Scientist: The target is a YabP/YqfC family sporulation protein from Brevibacillus: MSNKHELIMVNRNKVQVSGVKDIVSLDDTSITLETTNGFLEVSGEKLKVTNLNLETGEVSIIGEVVEIKYLT

The starting design is an antibody Fv: VH: QVQLQQWGAGLLKPSETLSLTCAVYGGSFSNNFWSWIRQPPGKGLEWIGEINDIQIKYYNPSLKSRVTISVDTSKNQFSLKLSSVTAADTAVYYCARVDVDPFIWTFTNWGQGTLVTVSS VL: DVVMTQSPLSLPVTPGEPASISCRSSQSVLSSNGKAYLDWYLQKPGQSPQLLIYLDSNRFSGVPDRFSGSGSGTDFTLKISRVEAEDVGVYYCMQDKALVDTFGQGTKVEIK

Computed backbone of the complex, before any changes:
Amino acid sequence: MSNKHELIMVNRNKVQVSGVKDIVSLDDTSITLETTNGFLEVSGEKLKVTNLNLETGEVSIIGEVVEIKYLT
Amino acid sequence: QVQLQQWGAGLLKPSETLSLTCAVYGGSFSNNFWSWIRQPPGKGLEWIGEINDIQIKYYNPSLKSRVTISVDTSKNQFSLKLSSVTAADTAVYYCARVDVDPFIWTFTNWGQGTLVTVSS
Amino acid sequence: DVVMTQSPLSLPVTPGEPASISCRSSQSVLSSNGKAYLDWYLQKPGQSPQLLIYLDSNRFSGVPDRFSGSGSGTDFTLKISRVEAEDVGVYYCMQDKALVDTFGQGTKVEIK
């Protein structure tokens, strides 16, 4: 698993995150990921996870993104 | 283009488990969500839940305790199980494709429907 | 759950005349980006539902331009400018802003 953490957002409709260790919580308005660089909260509307590979540490989220925030 | 074909037993007794399967033809199974929706006789539609090719699942909370949706990517199929059925579960059940293109985001393709009757 | 209320529930029409169906949601289905997550489906007799309109006003591929949708965050209208015999069936609105997708109770359009 790579220790590198990247976050790519396209059109506020798709977020690709690497360096993900775990999905802490999953909700249609908020998704919280534990990453190699802290806990990351993606907030919005109609959020869904569409790709998840914890062996490679990759997560893809679709929906309407309003806020991306590191919690710690 | 994308076509959905569904099958399963249409007559159940109370307490049995409803089991339906939907096969996807003519398009990619990945990059979509696949839903089950039901329609009681003479009534409107109720969303049951959905799944994608890597088994990310979302269920209607009103049914979540009894619902299992599964996927078999080797066959391009997904399935519905609804446990402990009663007469209230009598409905036509549809499978459907959720197009997640950022401009559509709704049910673009539907299966033919399967009437499931639960005897009283 | 977001409650979707359609009116009328039954709509007898004469071919060639306009028709209008209303849908009201119990909560706004408007996103922060200005998109209204409101769709319209037609279920013709003996068939599965088919998508007509998505995101309030966009016609799905192959849907004739006599169908149009419009609305606000809670009040939506489907219009058929000139009804044809093939347009009979039950029309449903649906919101998909919330996780739980919810449908209106349906409007049966039939030739009188």

How does it sit on the target?

Colleague: Every structure and effect here comes from a computational prediction, not a measurement. HC and LC mark the antibody's heavy and light chains, each numbered sequentially, and residues without either label belong to the target.

HC CDR2 lies along the target strand from K48 to L52, while HC CDR3 rests against N13, K46, I62 and G63. LC CDR1 gathers around E64, and LC CDR3 makes backbone hydrogen bonds to K46 and D28.

Scientist: What does HC I54->S do?

Colleague: The isoleucine, in CDR2, rests against target N51 and L52. With serine, computed binding goes up, and this variant becomes the current lead. The serine hydrogen-bonds to N51, HC F33 shifts from K48 to T50, and HC I56 also reaches T50. A small polar side chain probably suits the N51 amide better than a hydrocarbon does.

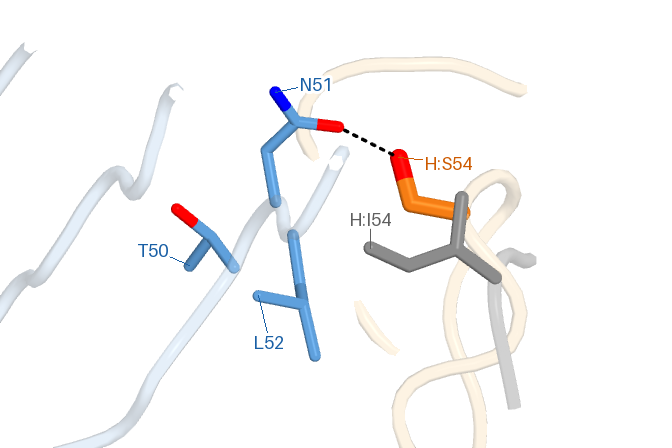
HC I54->S beside target T50, N51 and L52, with the old side chain gray, the new one orange and target residues blue. Only one of the repeated predictions is pictured each time, with dashes for its possible hydrogen bonds; the text follows the consensus of the predictions, so the two can differ.

Scientist: And HC E50->Q?

Colleague: This CDR2 glutamate forms a salt bridge with target K48. Computed binding goes down, so the glutamate stays. Glutamine only grazes K48, and HC I56 loses T50, although HC P102 picks up K14. The two side chains are similar in size, which points to the missing negative charge as the cause.

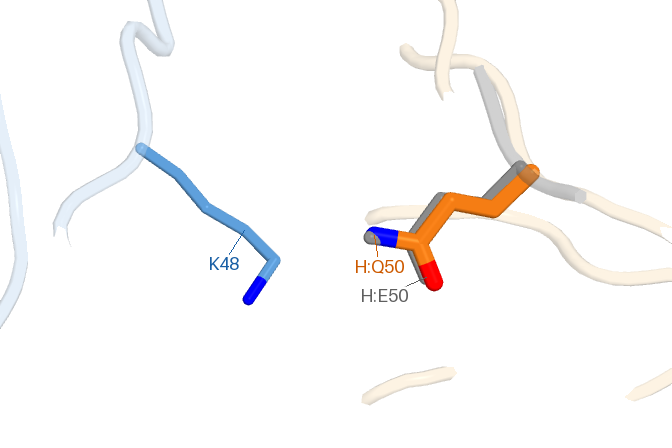
HC E50->Q with target K48.

Scientist: What about LC Y37->W?

Colleague: In the current lead, this CDR1 tyrosine leans on target K46. Computed binding hardly moves, and the mutation is not kept. Tryptophan touches both K46 and E64, and LC D96 gains a salt bridge to K46. There seems to be room for a larger ring, but no net benefit from it.

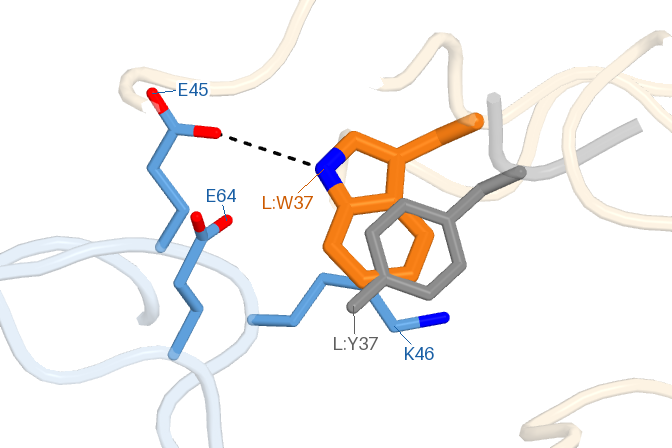
LC Y37->W near target E45, K46 and E64.

Scientist: How does LC S31->F fare?

Colleague: The serine, also in CDR1, hydrogen-bonds to target E64. Phenylalanine sends computed binding down and is dropped. Its ring lies against E45 and E64 but cannot make that bond, probably a poor trade beside two carboxylates.

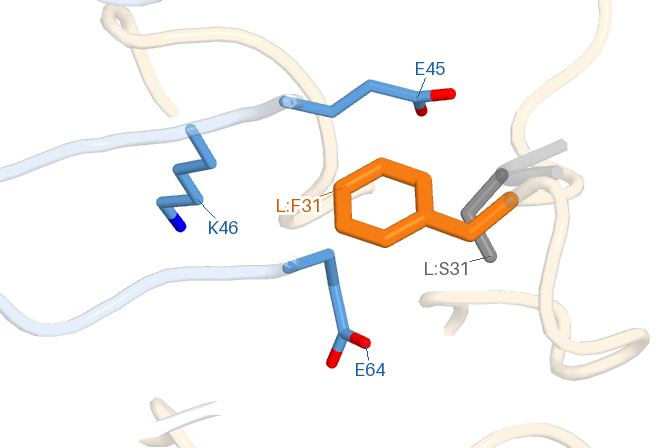
LC S31->F with target E45, K46 and E64.

Scientist: What happens with LC K97->L?

Colleague: This CDR3 lysine only brushes target E45 and K46. Computed binding goes up, making this variant the current lead. Leucine touches the same pair just as lightly, so the contacts don't explain the gain. Removing a positive charge near K46 is one possible reason.

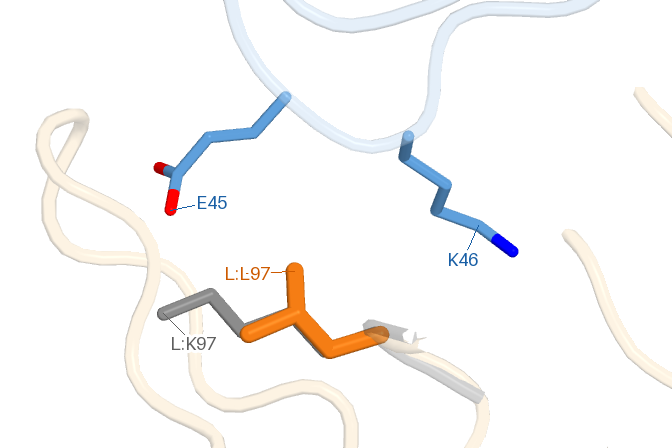
LC K97->L beside target E45 and K46.

Scientist: And next door, LC A98->R?

Colleague: The alanine scarcely reaches target D28. With arginine, computed binding goes up sharply, and the mutation joins the current lead. The long side chain lies against D28 and forms a salt bridge with it, while LC D96 gains one with K46. Arginine likely supplies both the reach and the opposite charge needed to engage that aspartate.

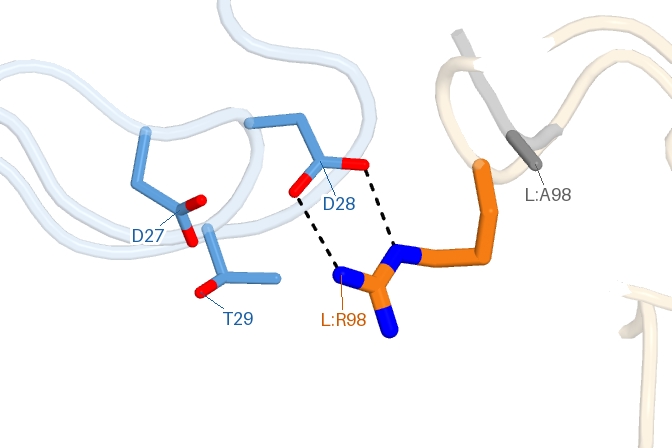
LC A98->R near target D27, D28 and T29.

Scientist: What does LC S31->V give?

Colleague: The serine still has its hydrogen bond to target E64. Computed binding goes down with valine, so serine remains. Valine contacts E45 and E64 without that bond. LC S32 loses a backbone hydrogen bond to E45 and LC N33 loses its packing against E64, though LC K35 gains a salt bridge to E64. With both a large and a small nonpolar replacement doing worse, the hydroxyl appears to be what matters.

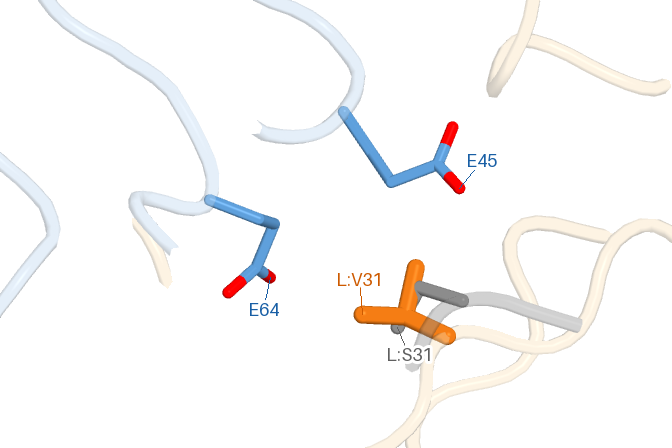
LC S31->V with target E45 and E64.

Scientist: How about HC I56->T?

Colleague: This CDR2 isoleucine spans target V49, T50 and N51. The mutation brings computed binding down and is set aside. Threonine touches only V49, suggesting that the larger hydrophobic side chain is needed to cover this stretch of strand.

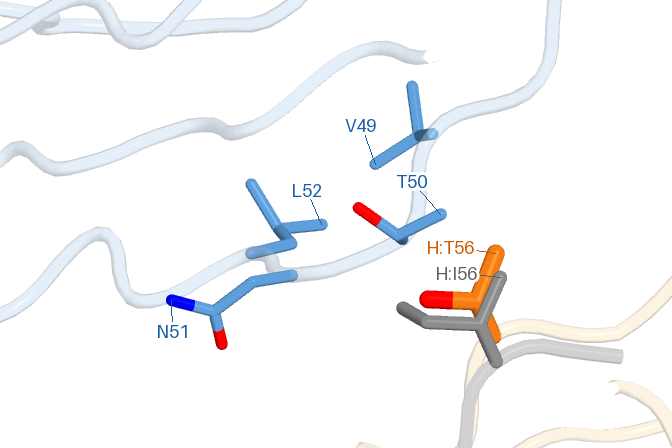
HC I56->T along target V49, T50, N51 and L52.

Scientist: What is the effect of LC R98->E?

Colleague: The arginine lies against target D28 and pairs with its charge. Computed binding goes down steeply, and the current lead keeps arginine. Glutamate puts a negative charge close to D28, while the LC D96 salt bridge to K46 and the HC I56 contact with N51 disappear. Alanine, arginine and glutamate together suggest that the sign of the charge matters here, beyond side-chain length.

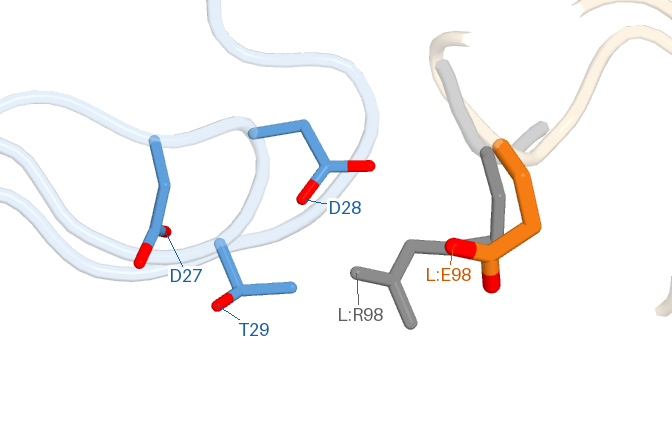
LC R98->E near target D27, D28 and T29.

Scientist: And LC L30->V?

Colleague: This CDR1 leucine makes only glancing contact with target E45. Computed binding is about the same, so leucine stays. Valine has no consistent contact with the target, and the position probably contributes little directly.

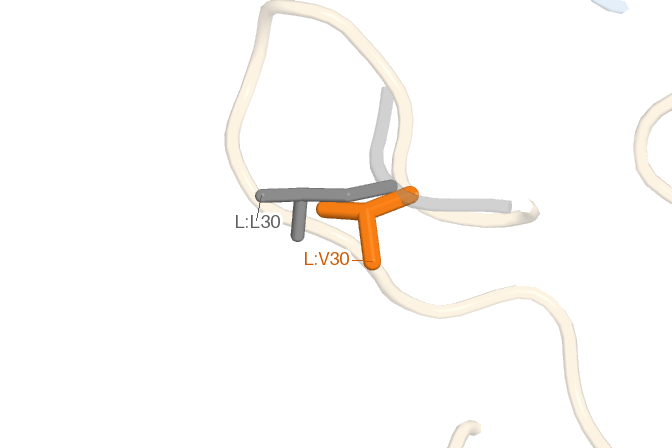
LC L30->V, with no target residue close enough to be drawn.

Scientist: What comes of HC T106->P?

Colleague: The threonine, in CDR3, has no regular partner on the target. Computed binding holds level, and proline is not adopted. It has no partner either, but its neighbours rearrange: HC I104 takes over K46 and I62 from HC W105, and HC P102 leaves N13. The gains and losses may roughly cancel.

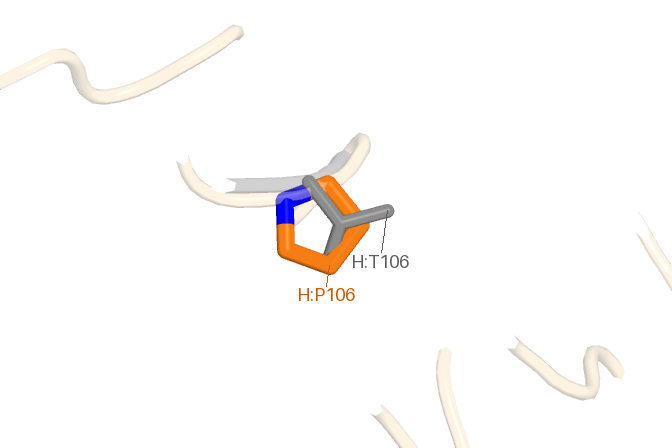
HC T106->P, with no target residue near enough to show.

Scientist: What about HC W105->D?

Colleague: This CDR3 tryptophan covers target K46, I62 and G63. Computed binding goes down, so tryptophan is retained. Aspartate still touches K46 and forms salt bridges with K46 and K48, but gives up I62 and G63. LC L97 moves against K46, while LC D96 loses its salt bridge there. The new charge pairs apparently cannot replace the broad ring's coverage.

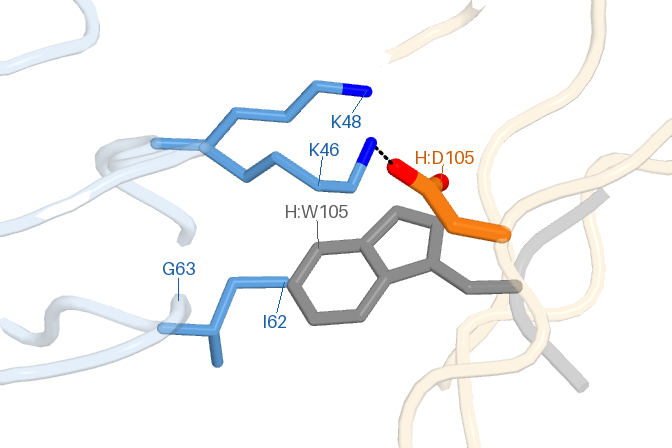
HC W105->D among target K46, K48, I62 and G63.

Scientist: How does HC S54->N compare?

Colleague: The serine hydrogen-bonds to target N51. There is little change in computed binding, and serine stays. Asparagine rests against N51 and hydrogen-bonds to the T50 backbone, so one polar contact seems able to stand in for another.

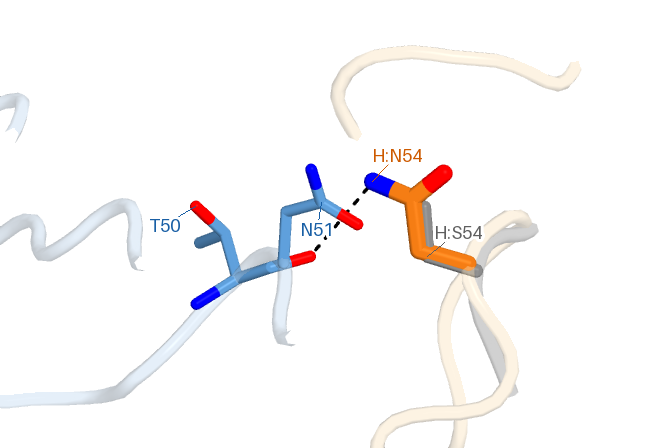
HC S54->N beside target T50 and N51.

Scientist: And LC N33->Q?

Colleague: In the current lead, this CDR1 asparagine touches target E64 and hydrogen-bonds to it. Computed binding is essentially unchanged, and the variant is not taken forward. Glutamine keeps the contact without the bond, which may be dispensable because E64 has other partners in this loop.

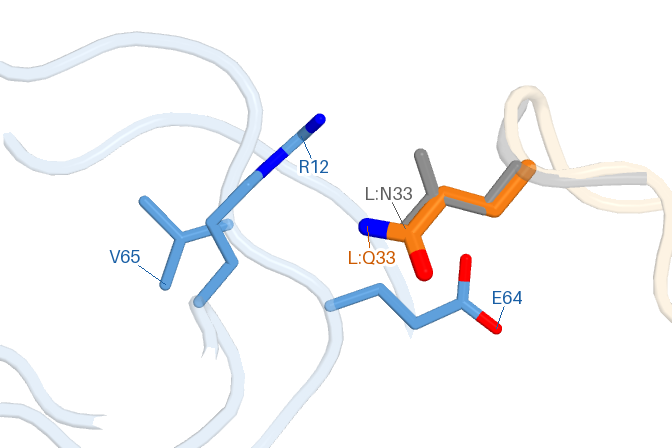
LC N33->Q near target R12, E64 and V65.

Scientist: What does HC F33->Y do?

Colleague: This CDR1 phenylalanine sits against target T50. Tyrosine drives computed binding far down and is rejected. It lies against K48 instead and hydrogen-bonds to the V49 backbone. HC N52 switches its bond from the backbone of T50 to that of V49, HC S54 trades N51 for the L52 backbone, and HC I56 loses T50. Accommodating one extra hydroxyl seems to shift how HC CDR2 meets the strand.

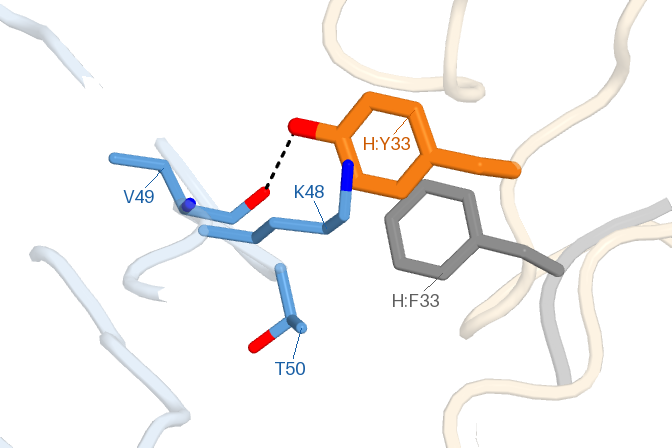
HC F33->Y with target K48, V49 and T50.

Scientist: How about LC Y37->V?

Colleague: The tyrosine now lies against target K46 and E64 and hydrogen-bonds to E64. Computed binding goes down by a wide margin, so tyrosine stays. Valine keeps only K46, and LC D96 loses its backbone hydrogen bond to that lysine. Since tryptophan is tolerated in an earlier lead, the position probably needs a large aromatic side chain that can reach both residues.

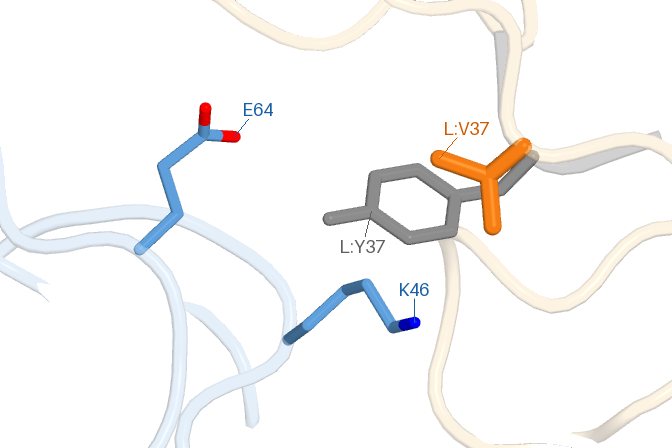
LC Y37->V beside target K46 and E64.

Scientist: Which design comes out best overall?

Colleague: The one carrying HC I54->S, LC K97->L and LC A98->R. Its computed binding is far above that of the start, and its interface is predicted with confidence. Its sequence is: VH: QVQLQQWGAGLLKPSETLSLTCAVYGGSFSNNFWSWIRQPPGKGLEWIGEINDSQIKYYNPSLKSRVTISVDTSKNQFSLKLSSVTAADTAVYYCARVDVDPFIWTFTNWGQGTLVTVSS VL: DVVMTQSPLSLPVTPGEPASISCRSSQSVLSSNGKAYLDWYLQKPGQSPQLLIYLDSNRFSGVPDRFSGSGSGTDFTLKISRVEAEDVGVYYCMQDLRLVDTFGQGTKVEIK

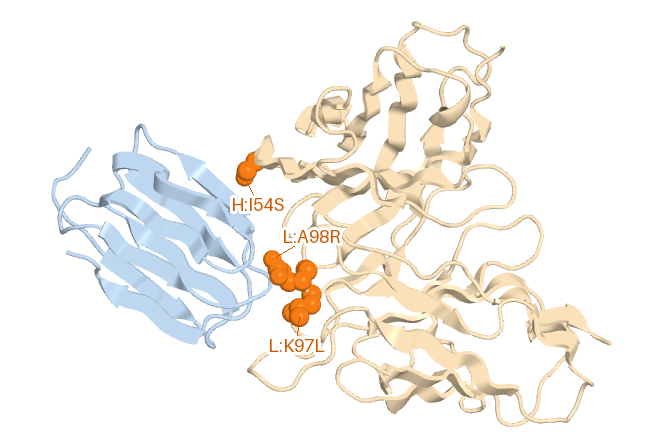
The whole final complex, with the target pale blue, the binder pale orange and the side chains that differ from the start as orange spheres.

Scientist: So what does this target want from a binder?

Colleague: The predictions favor opposite charges at two places: arginine at LC 98 facing target D28, and glutamate at HC 50 facing K48. Along the strand from V49 to N51, they favor phenylalanine at HC 33, hydrophobic isoleucine at HC 56, and a small hydrogen-bonding residue such as serine or asparagine at HC 54. HC N52 and HC Y58 bond to that strand's backbone, though no variant tests them.

Around target K46, I62 and E64, the preference is for large rings at HC 105 and LC 37, with a serine hydroxyl at LC 31. Leucine is favored over lysine at LC 97, for unclear reasons.

The predictions argue against a negative charge beside D28, neutralizing HC 50, nonpolar residues at LC 31, tyrosine at HC 33, and smaller side chains at HC 56, HC 105 or LC 37. A new hydrogen bond or salt bridge can still leave computed binding lower when it displaces contacts that already fit.